# Mutating a nanobody against VacJ

The target was VacJ from Bacteroidota, possibly a single domain of the protein. Its binding site combined aromatic and acidic residues, mostly from helices and loops.

Target sequence: MFDTVNRDVLILFPKQPLFDWVNYIFPDDKLKCPKPMAHDAGDVFLIPEFTHPDDAIEYLKENFIEFFEQELFDWTTDENLWPEKLTWELFETWFHYSIQSVVMDILDEEIEKKDF

Starting nanobody: QVQLQESGGGLVQAGGSLRLSCAASGRTSSIKAMGWFRQAPGKEREFVATIRLSDDSTYYTDSVKGRFTISRDNAKNTVYLQMNSLKPDDTAVYYCAASLARHVYAIKHGMADYWGQGTQVTVSS

The predicted pose of the binder on its target:
């Protein structure tokens, strides 16, 4: 039997505007936005467990800047290259998001954060 | 907050081999990719190879594919560049680099967060 964990999952799928930005800062080697549901196309985050779906959405709206910054950081750590203002409207333009409330861990061992 | 120290450079005859090492210290848990660059006299620093630490995926510039291999130690604080079939054109100062950006696209384009001081590789004809 698989056991659930005390976490929800946020999945962020970059949209074309994110790749337009990447291609602007790195113009010599342009990338295409992957198709939805392509293998490894989304970034997955463990977030707090929520009883009601509306609470999970509100959590994202209250904390989206940290997720947006992590997505930008994953491409460049030079904050001068980031959009000047990170708004919820910009976030929704650059990402599709999905929150899942049933998360199962099929292994018996503790989840570990990876080091170098 | 991260220090990188290269070693293993030197003089070698064309066709020979060298193995470069890069030891990382400090806040190494935040590093997402490590790689090697080189700079020949009068030229800009160019990308050579990188390894993504999450899954050990490797990427190489075309001129070194099949001759150079990037790898890492099981202790996970050290990366290596095995350089085989060396050519005089490989002569350069080789720099270790580390990137906090998860996508290797950044390090491949020279946007690394930490750099070593470099080690000289000279390939005589």
């Amino acid at each position: 039997m698989f056991d659930t964990v005390n976490r929800d999952v946020l999945i962020l799928f970059p949209k074309q505007p994110l790749f337009d930005w990447v291609n602007y800062i790195f113009p010599d080697d342009k990338l295409k936005c992957p198709k939805p549901m392509a293998h490894d196309a989304g970034d997955v985050f463990l977030i707090p467990e929520f009883t009601h779906p509306d609470d999970a959405i509100e959590y994202l709206k209250e904390n989206f800047i940290e997720f947006f910054e992590q997505e930008l950081f994953d491409w460049t750590t030079d904050e001068n290259l980031w959009p000047e203002k990170l708004t919820w409207e910009l976030f929704e333009t650059w990402f599709h998001y999905s929150i899942q409330s049933v998360v199962m861990d099929i292994l018996d061992e503790e989840i570990e954060k990876k080091d170098f | 907050q991260v220090q990188l120290q290269e070693s293993g450079g030197g003089l070698v005859q064309a066709g020979g081999s060298l193995r470069l090492s890069c030891a990382a210290s400090g806040r190494t848990s935040s590093i997402k990719a490590m790689g090697w660059f080189r700079q020949a006299p009068g030229k800009e620093r160019e990308f050579v190879a990188t390894i993504r630490l999450s899954d050990d995926s490797t990427y190489y510039t075309d001129s070194v594919k099949g001759r150079f291999t990037i790898s890492r130690d099981n202790a996970k604080n050290t990366v290596y560049l095995q350089m085989n079939s060396l050519k005089p054109d490989d002569t350069a100062v080789y720099y270790c680099a580390a990137s906090l950006a998860r996508h290797v696209y950044a390090i491949k384009h020279g946007m690394a967060d930490y750099w070593g001081q470099g080690t000289q590789v000279t390939v005589s004809s």

Numbering runs sequentially along each chain, not by an antibody scheme. All structures and binding changes described here were computed predictions, not experimental observations.

The nanobody's third binding loop, CDR3, made most of the starting interface. It lay along target residues Phe73 to Thr77 and also reached the target's Asp43, Phe26, Asp29 and Leu31. CDR1, CDR2 and framework residue Ala24 gathered around target Phe116. Every mutation was in the nanobody, and each candidate was built from, and compared with, the best design so far.

1. Ala101Leu, in CDR3, was far inferior by the score. Alanine had rested against target Asp74, whereas the mutant could not be placed reliably on VacJ. There was probably too little room for leucine.

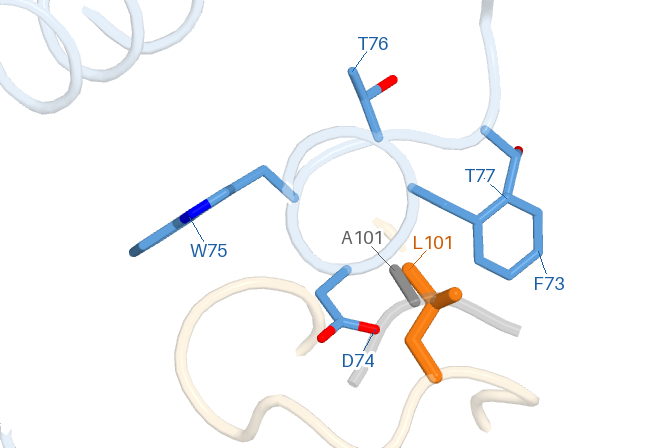
Ala101Leu beside target Phe73 to Thr77, with the old side chain gray, the new one orange and target residues blue. Only one of the repeated predictions is pictured each time, with dashes for its possible hydrogen bonds; the text counts only contacts that most of the models share.

2. Ser29Gly + Arg102His + Asp113Ser was expected to be a much weaker binder. Arg102 had formed salt bridges with target Asp43 and Asp74, and Asp113 a hydrogen bond with target Thr77, while Ser29 in CDR1 only grazed VacJ. No dependable complex emerged. Losing the positive charge was a plausible cause, though it was not isolated.

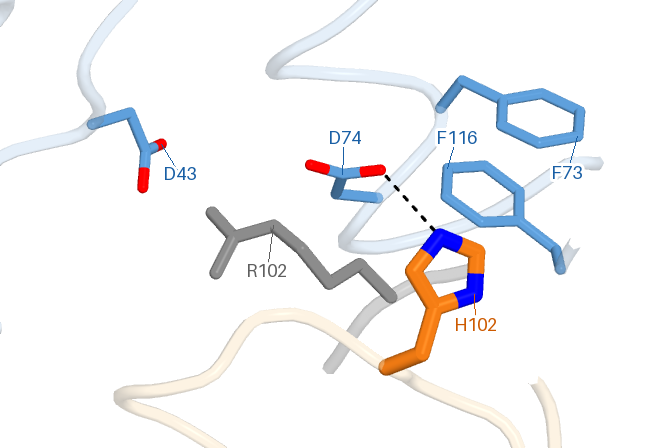
Arg102His near target Asp43 and Asp74.

3. Tyr105Phe, in CDR3, left the score about level and was not kept. Both rings lay against target Phe26, Asp29, Leu31 and Trp75, suggesting that the tyrosine hydroxyl contributed little.

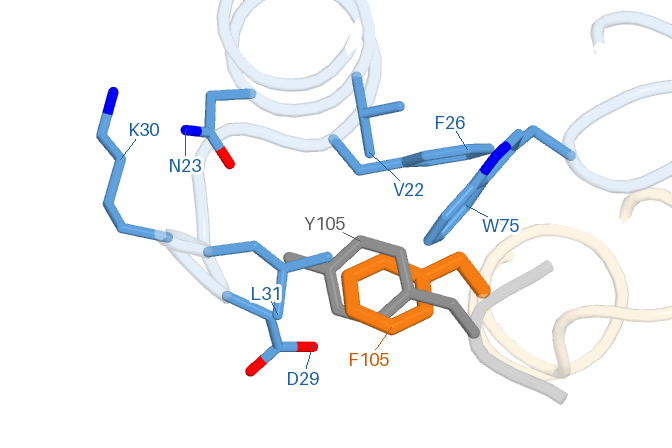
Tyr105Phe among target Phe26, Asp29, Leu31 and Trp75.

4. With Leu100Asp, the design was far inferior by the score. The CDR3 leucine had leaned on target Phe73, and the mutant had no clear binding position. A short, charged side chain probably made a poor partner for that aromatic ring.

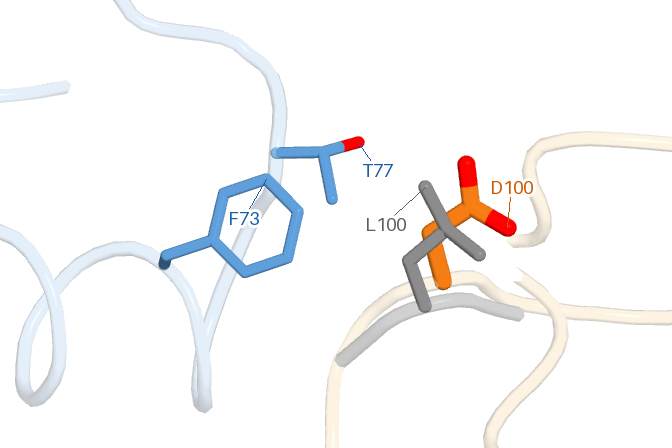
Leu100Asp beside target Phe73 and Thr77.

5. Much weaker binding was expected from Leu53Ile + Ser54Ala + Leu100Ile. In CDR2, Leu53 had touched target Phe116 and Ser54 had lacked a steady partner, while Leu100 had met target Phe73. The new complex was uncertain. Isoleucine branches closer to the backbone than leucine, so shape may have mattered at either position.

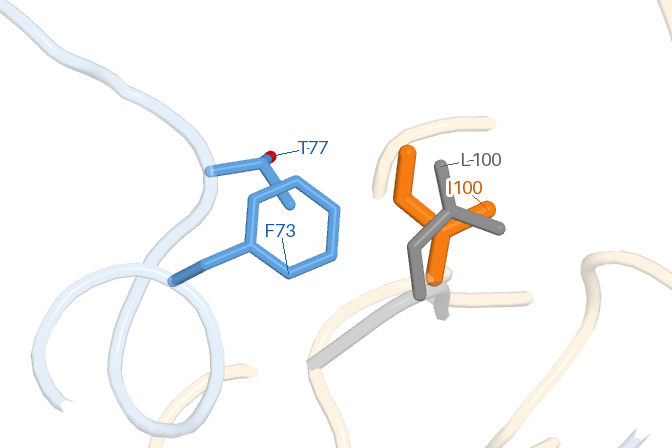
Leu100Ile beside target Phe73 and Thr77.

6. His103Ile, in CDR3, proved far inferior by the score. Histidine had nestled against target Asp74 and Trp75, hydrogen-bonding to the tryptophan and pairing backbones with the aspartate. The mutant found no convincing placement, perhaps because isoleucine offers neither a flat ring nor a polar side chain.

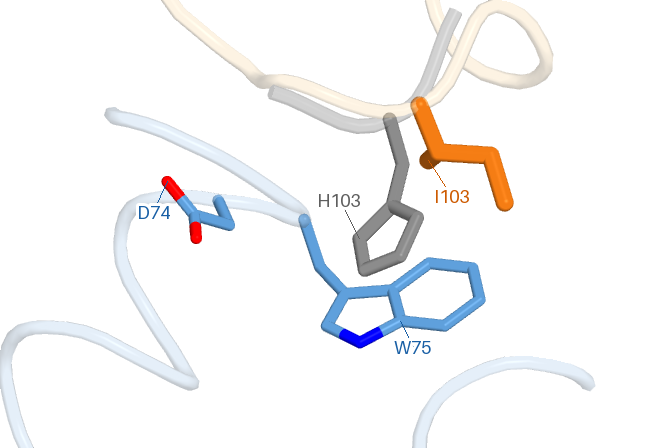
His103Ile next to target Asp74 and Trp75.

7. Leu100Glu + Arg102Lys + His109Asn + Asp113Glu, all in CDR3, was superior by the score and became the best design so far. Glu100 still met target Phe73, Asn109 still met target Phe26, and Glu113 preserved the hydrogen bond to target Thr77. Lys102 retained the salt bridge to target Asp43 and the backbone bond to target Asp74, but not the salt bridge to the latter. These similar contacts did not explain the gain. Glutamate's extra length may have let it pack at position 100 where aspartate could not.

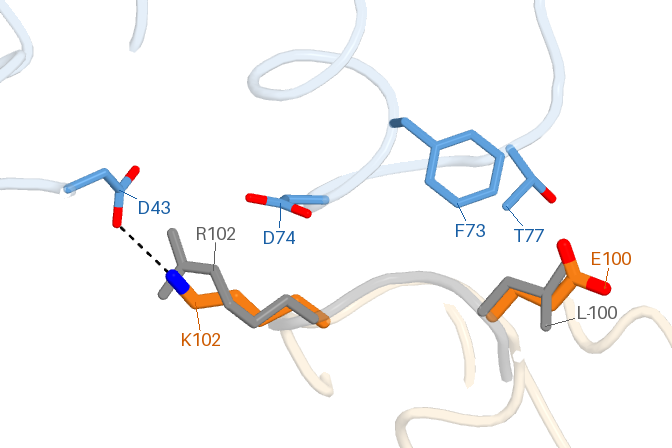
Arg102Lys + Leu100Glu with target Asp43, Phe73, Asp74 and Thr77.

8. Leu53Ile + Ala101Ile + Tyr105Leu + Ala106Trp was expected to bind far more weakly. Leu53 had contacted target Phe116, and Tyr105 the patch around target Phe26, while both alanines had only brushed VacJ. No reliable arrangement was found afterward. Enlarging the alanines may have crowded the interface, but no single mutation could be blamed.

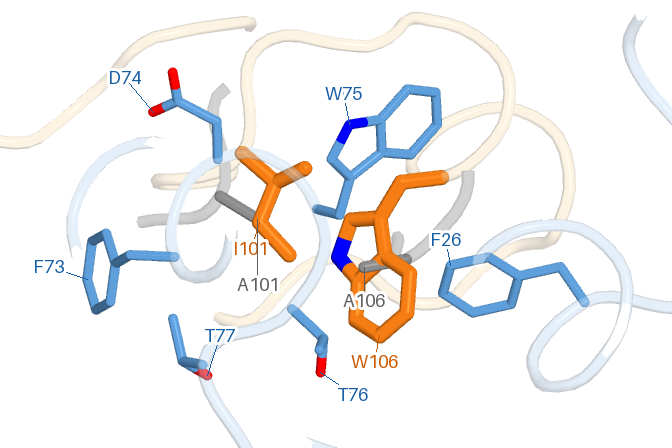
Ala101Ile + Ala106Trp near target Phe26 and Phe73 to Thr77.

9. By the score, Ala101Leu + Lys102Arg + Glu113Asp was far inferior. The contacts of Lys102 with target Asp43 and Asp74, and of Glu113 with target Thr77, gave way to an uncertain complex. Those two positions merely returned to their starting residues, so suspicion fell on Ala101Leu, already harmful alone.

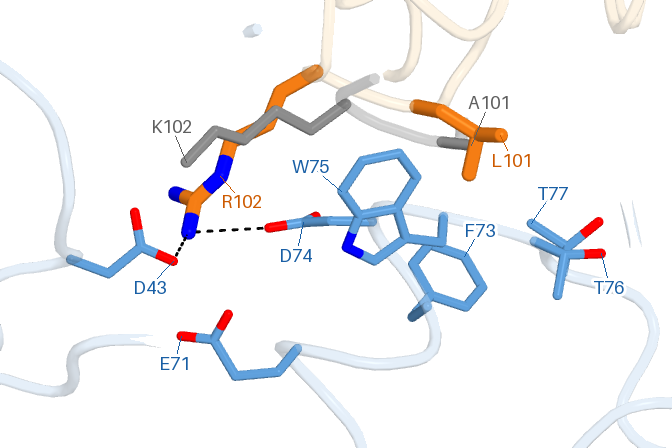
Lys102Arg + Ala101Leu with target Asp43 and Phe73 to Thr77.

10. Lys102Glu gave a candidate expected to be a much weaker binder. Lysine had paired with target Asp43 and lain against target Asp74, and the mutant could not be positioned with confidence. Repulsion between glutamate and those aspartates was the likely reason.

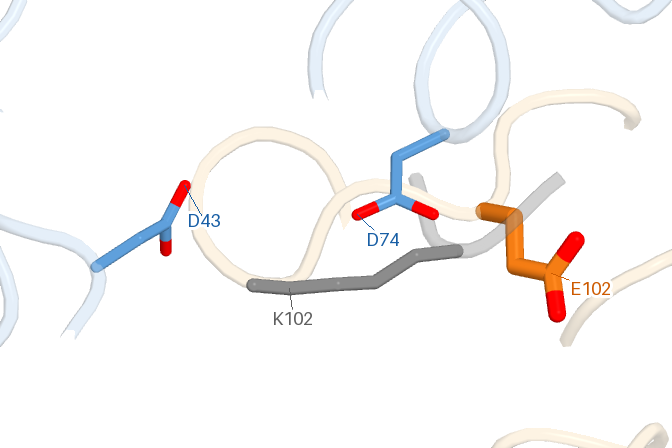
Lys102Glu beside target Asp43 and Asp74.

11. Lys102Tyr + Ala106Gly + Glu113Phe came out far inferior by the score, with no trustworthy binding geometry. It removed the charge facing target Asp43 and the polar side chain beside target Thr77. Glycine may also have loosened the loop near target Phe26 and Trp75. These effects could not be separated.

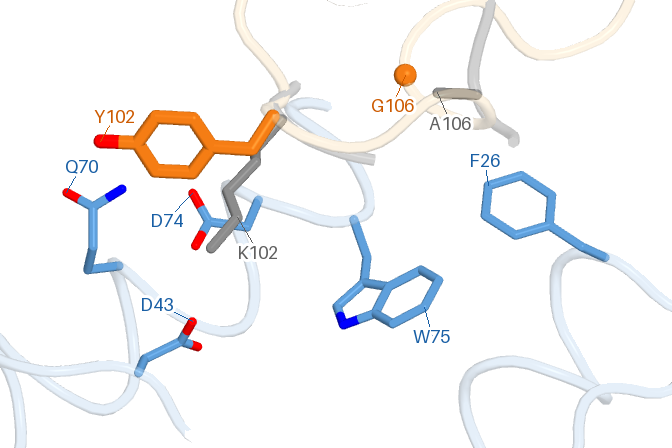
Lys102Tyr + Ala106Gly, overlaid on the earlier design's pose, near target Phe26, Asp43, Asp74 and Trp75.

12. Tyr105Val was expected to be a stronger binder and was carried forward. Valine still reached target Phe26, Asp29 and Trp75 but gave up Leu31, while binder Met111 gained contact with target Leu81. The smaller side chain may have let CDR3 settle more comfortably.

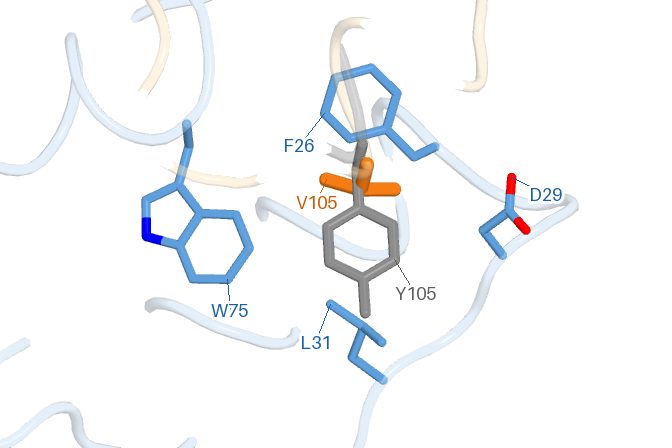
Tyr105Val among target Phe26, Asp29, Leu31 and Trp75.

13. Thr28Pro + Ser54Ile + Val105Asn was superior by the score and became the best design so far. Ile54 brought a hydrophobic side chain against target Phe116, from which binder Leu53 and, largely, Pro28 in CDR1 withdrew. Asn105 kept target Phe26 and Trp75 but left Asp29. Elsewhere, Lys102 gained a salt bridge to target Asp74, Asn109 lost a hydrogen bond to target Asp29, and Met111 left target Leu81. The new packing or salt bridge may have helped, but no mutation was tested alone.

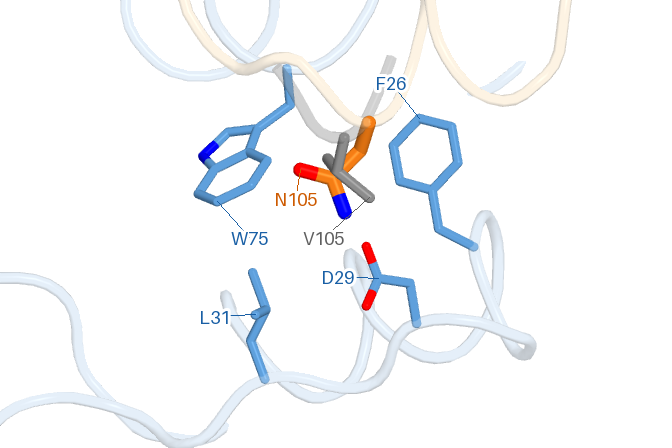
Val105Asn among target Phe26, Asp29, Leu31 and Trp75.

14. Lys32Arg + Ile54Leu + Glu100Trp + Asn105His was expected to bind much more weakly. In CDR1, position 32 traded packing against target Phe116 for a salt bridge with target Asp74, and binder Lys102 lost its own bridge to that residue. Leu54 stayed on target Phe116, and Trp100 reached target Thr77 as well as Phe73. His105 added target Leu31 and Asp29, hydrogen-bonding to the latter's backbone. Competition for Asp74 or extra bulk may have outweighed these additions.

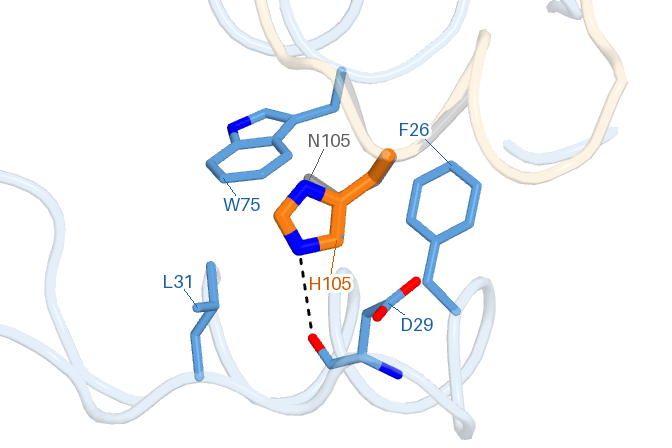
Asn105His among target Phe26, Asp29, Leu31 and Trp75.

15. Ile54Arg + Asn105Tyr + Asn109Tyr was inferior by the score. Arg54 left target Phe116 for a salt bridge with target Asp40, and Tyr105 regained target Asp29 and Leu31. Where Asn109 had skimmed target Phe26, Tyr109 packed against that loop and hydrogen-bonded to target Phe26, Asp28 and Asp29. The new bonds possibly failed to offset the lost Phe116 packing and the return of a ring at 105.

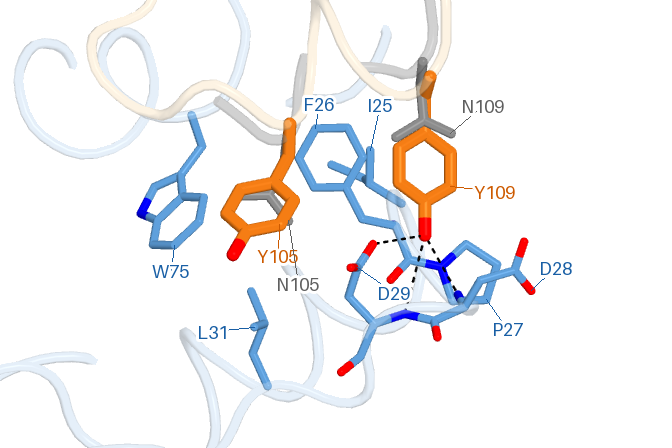
Asn105Tyr + Asn109Tyr near target Ile25 to Asp29, Leu31 and Trp75.

16. Expected binding was about unchanged with Ile54Tyr + Asn105Glu + Lys108Ile, which was not adopted. Tyr54 stayed against target Phe116, and Glu105 touched target Leu31 as well as Phe26 and Trp75. Salt bridges from Lys108 to target Asp29 and from Lys102 to target Asp74 disappeared, so they were either dispensable or compensated for.

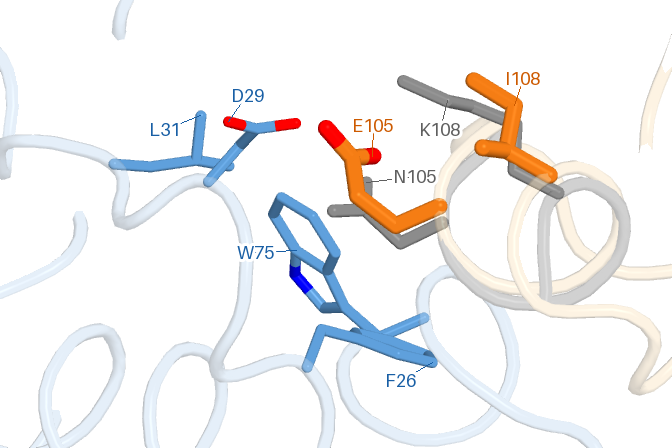
Asn105Glu + Lys108Ile near target Phe26, Asp29, Leu31 and Trp75.

17. Ala101His + Asn105Arg + Met111Asn was far inferior by the score. Asn105 and Met111 had both rested on target Phe26, and Ala101 had lightly touched target Phe73 to Thr77. The mutant had no well-defined placement. Crowding at 101 would fit the earlier results, although the other mutations may have contributed.

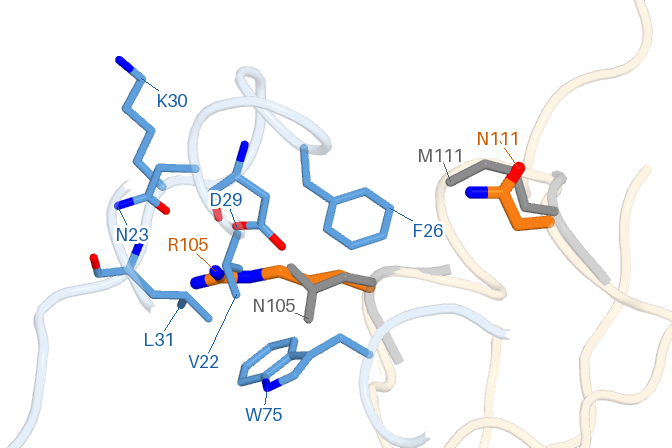
Asn105Arg + Met111Asn, overlaid on the earlier design's pose, near target Phe26, Asp29, Leu31 and Trp75.

The best design overall was candidate 13, which differed from the start by Thr28Pro + Ser54Ile + Leu100Glu + Arg102Lys + Tyr105Asn + His109Asn + Asp113Glu. It was far superior to the start by the score, and its interface was predicted with confidence.

Final nanobody: QVQLQESGGGLVQAGGSLRLSCAASGRPSSIKAMGWFRQAPGKEREFVATIRLIDDSTYYTDSVKGRFTISRDNAKNTVYLQMNSLKPDDTAVYYCAASEAKHVNAIKNGMAEYWGQGTQVTVSS

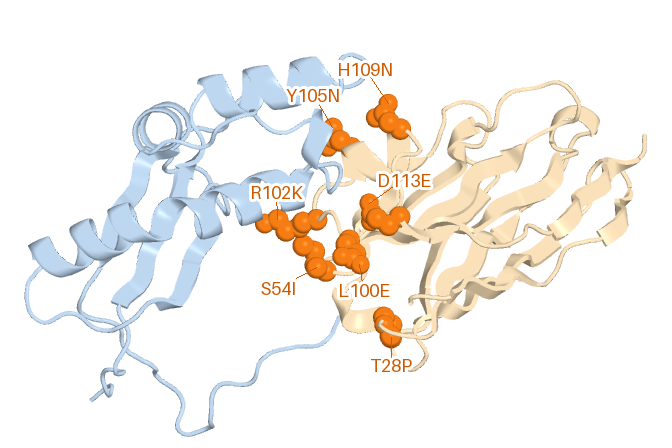
The final complex, with the target pale blue, the binder pale orange and side chains that differ from the start as orange spheres.

The predictions favored a CDR3 whose positions 102 and 103 paired backbones with target Asp74. That arrangement went with a small alanine at 101, a positive side chain at 102 facing target Asp43, and histidine at 103 against target Trp75. At binder position 105, valine was preferred to tyrosine beside target Phe26, and asparagine served in the best combination.

With less certainty, since these mutations came in groups, the predictions favored glutamate at 100 against target Phe73, a hydrogen-bonding glutamate at 113 for target Thr77, and a hydrophobic residue at 54 on target Phe116. They argued against bulk at 101, a negative charge at 102, aspartate at 100 and isoleucine at 103, and against assuming that extra contacts make a better design.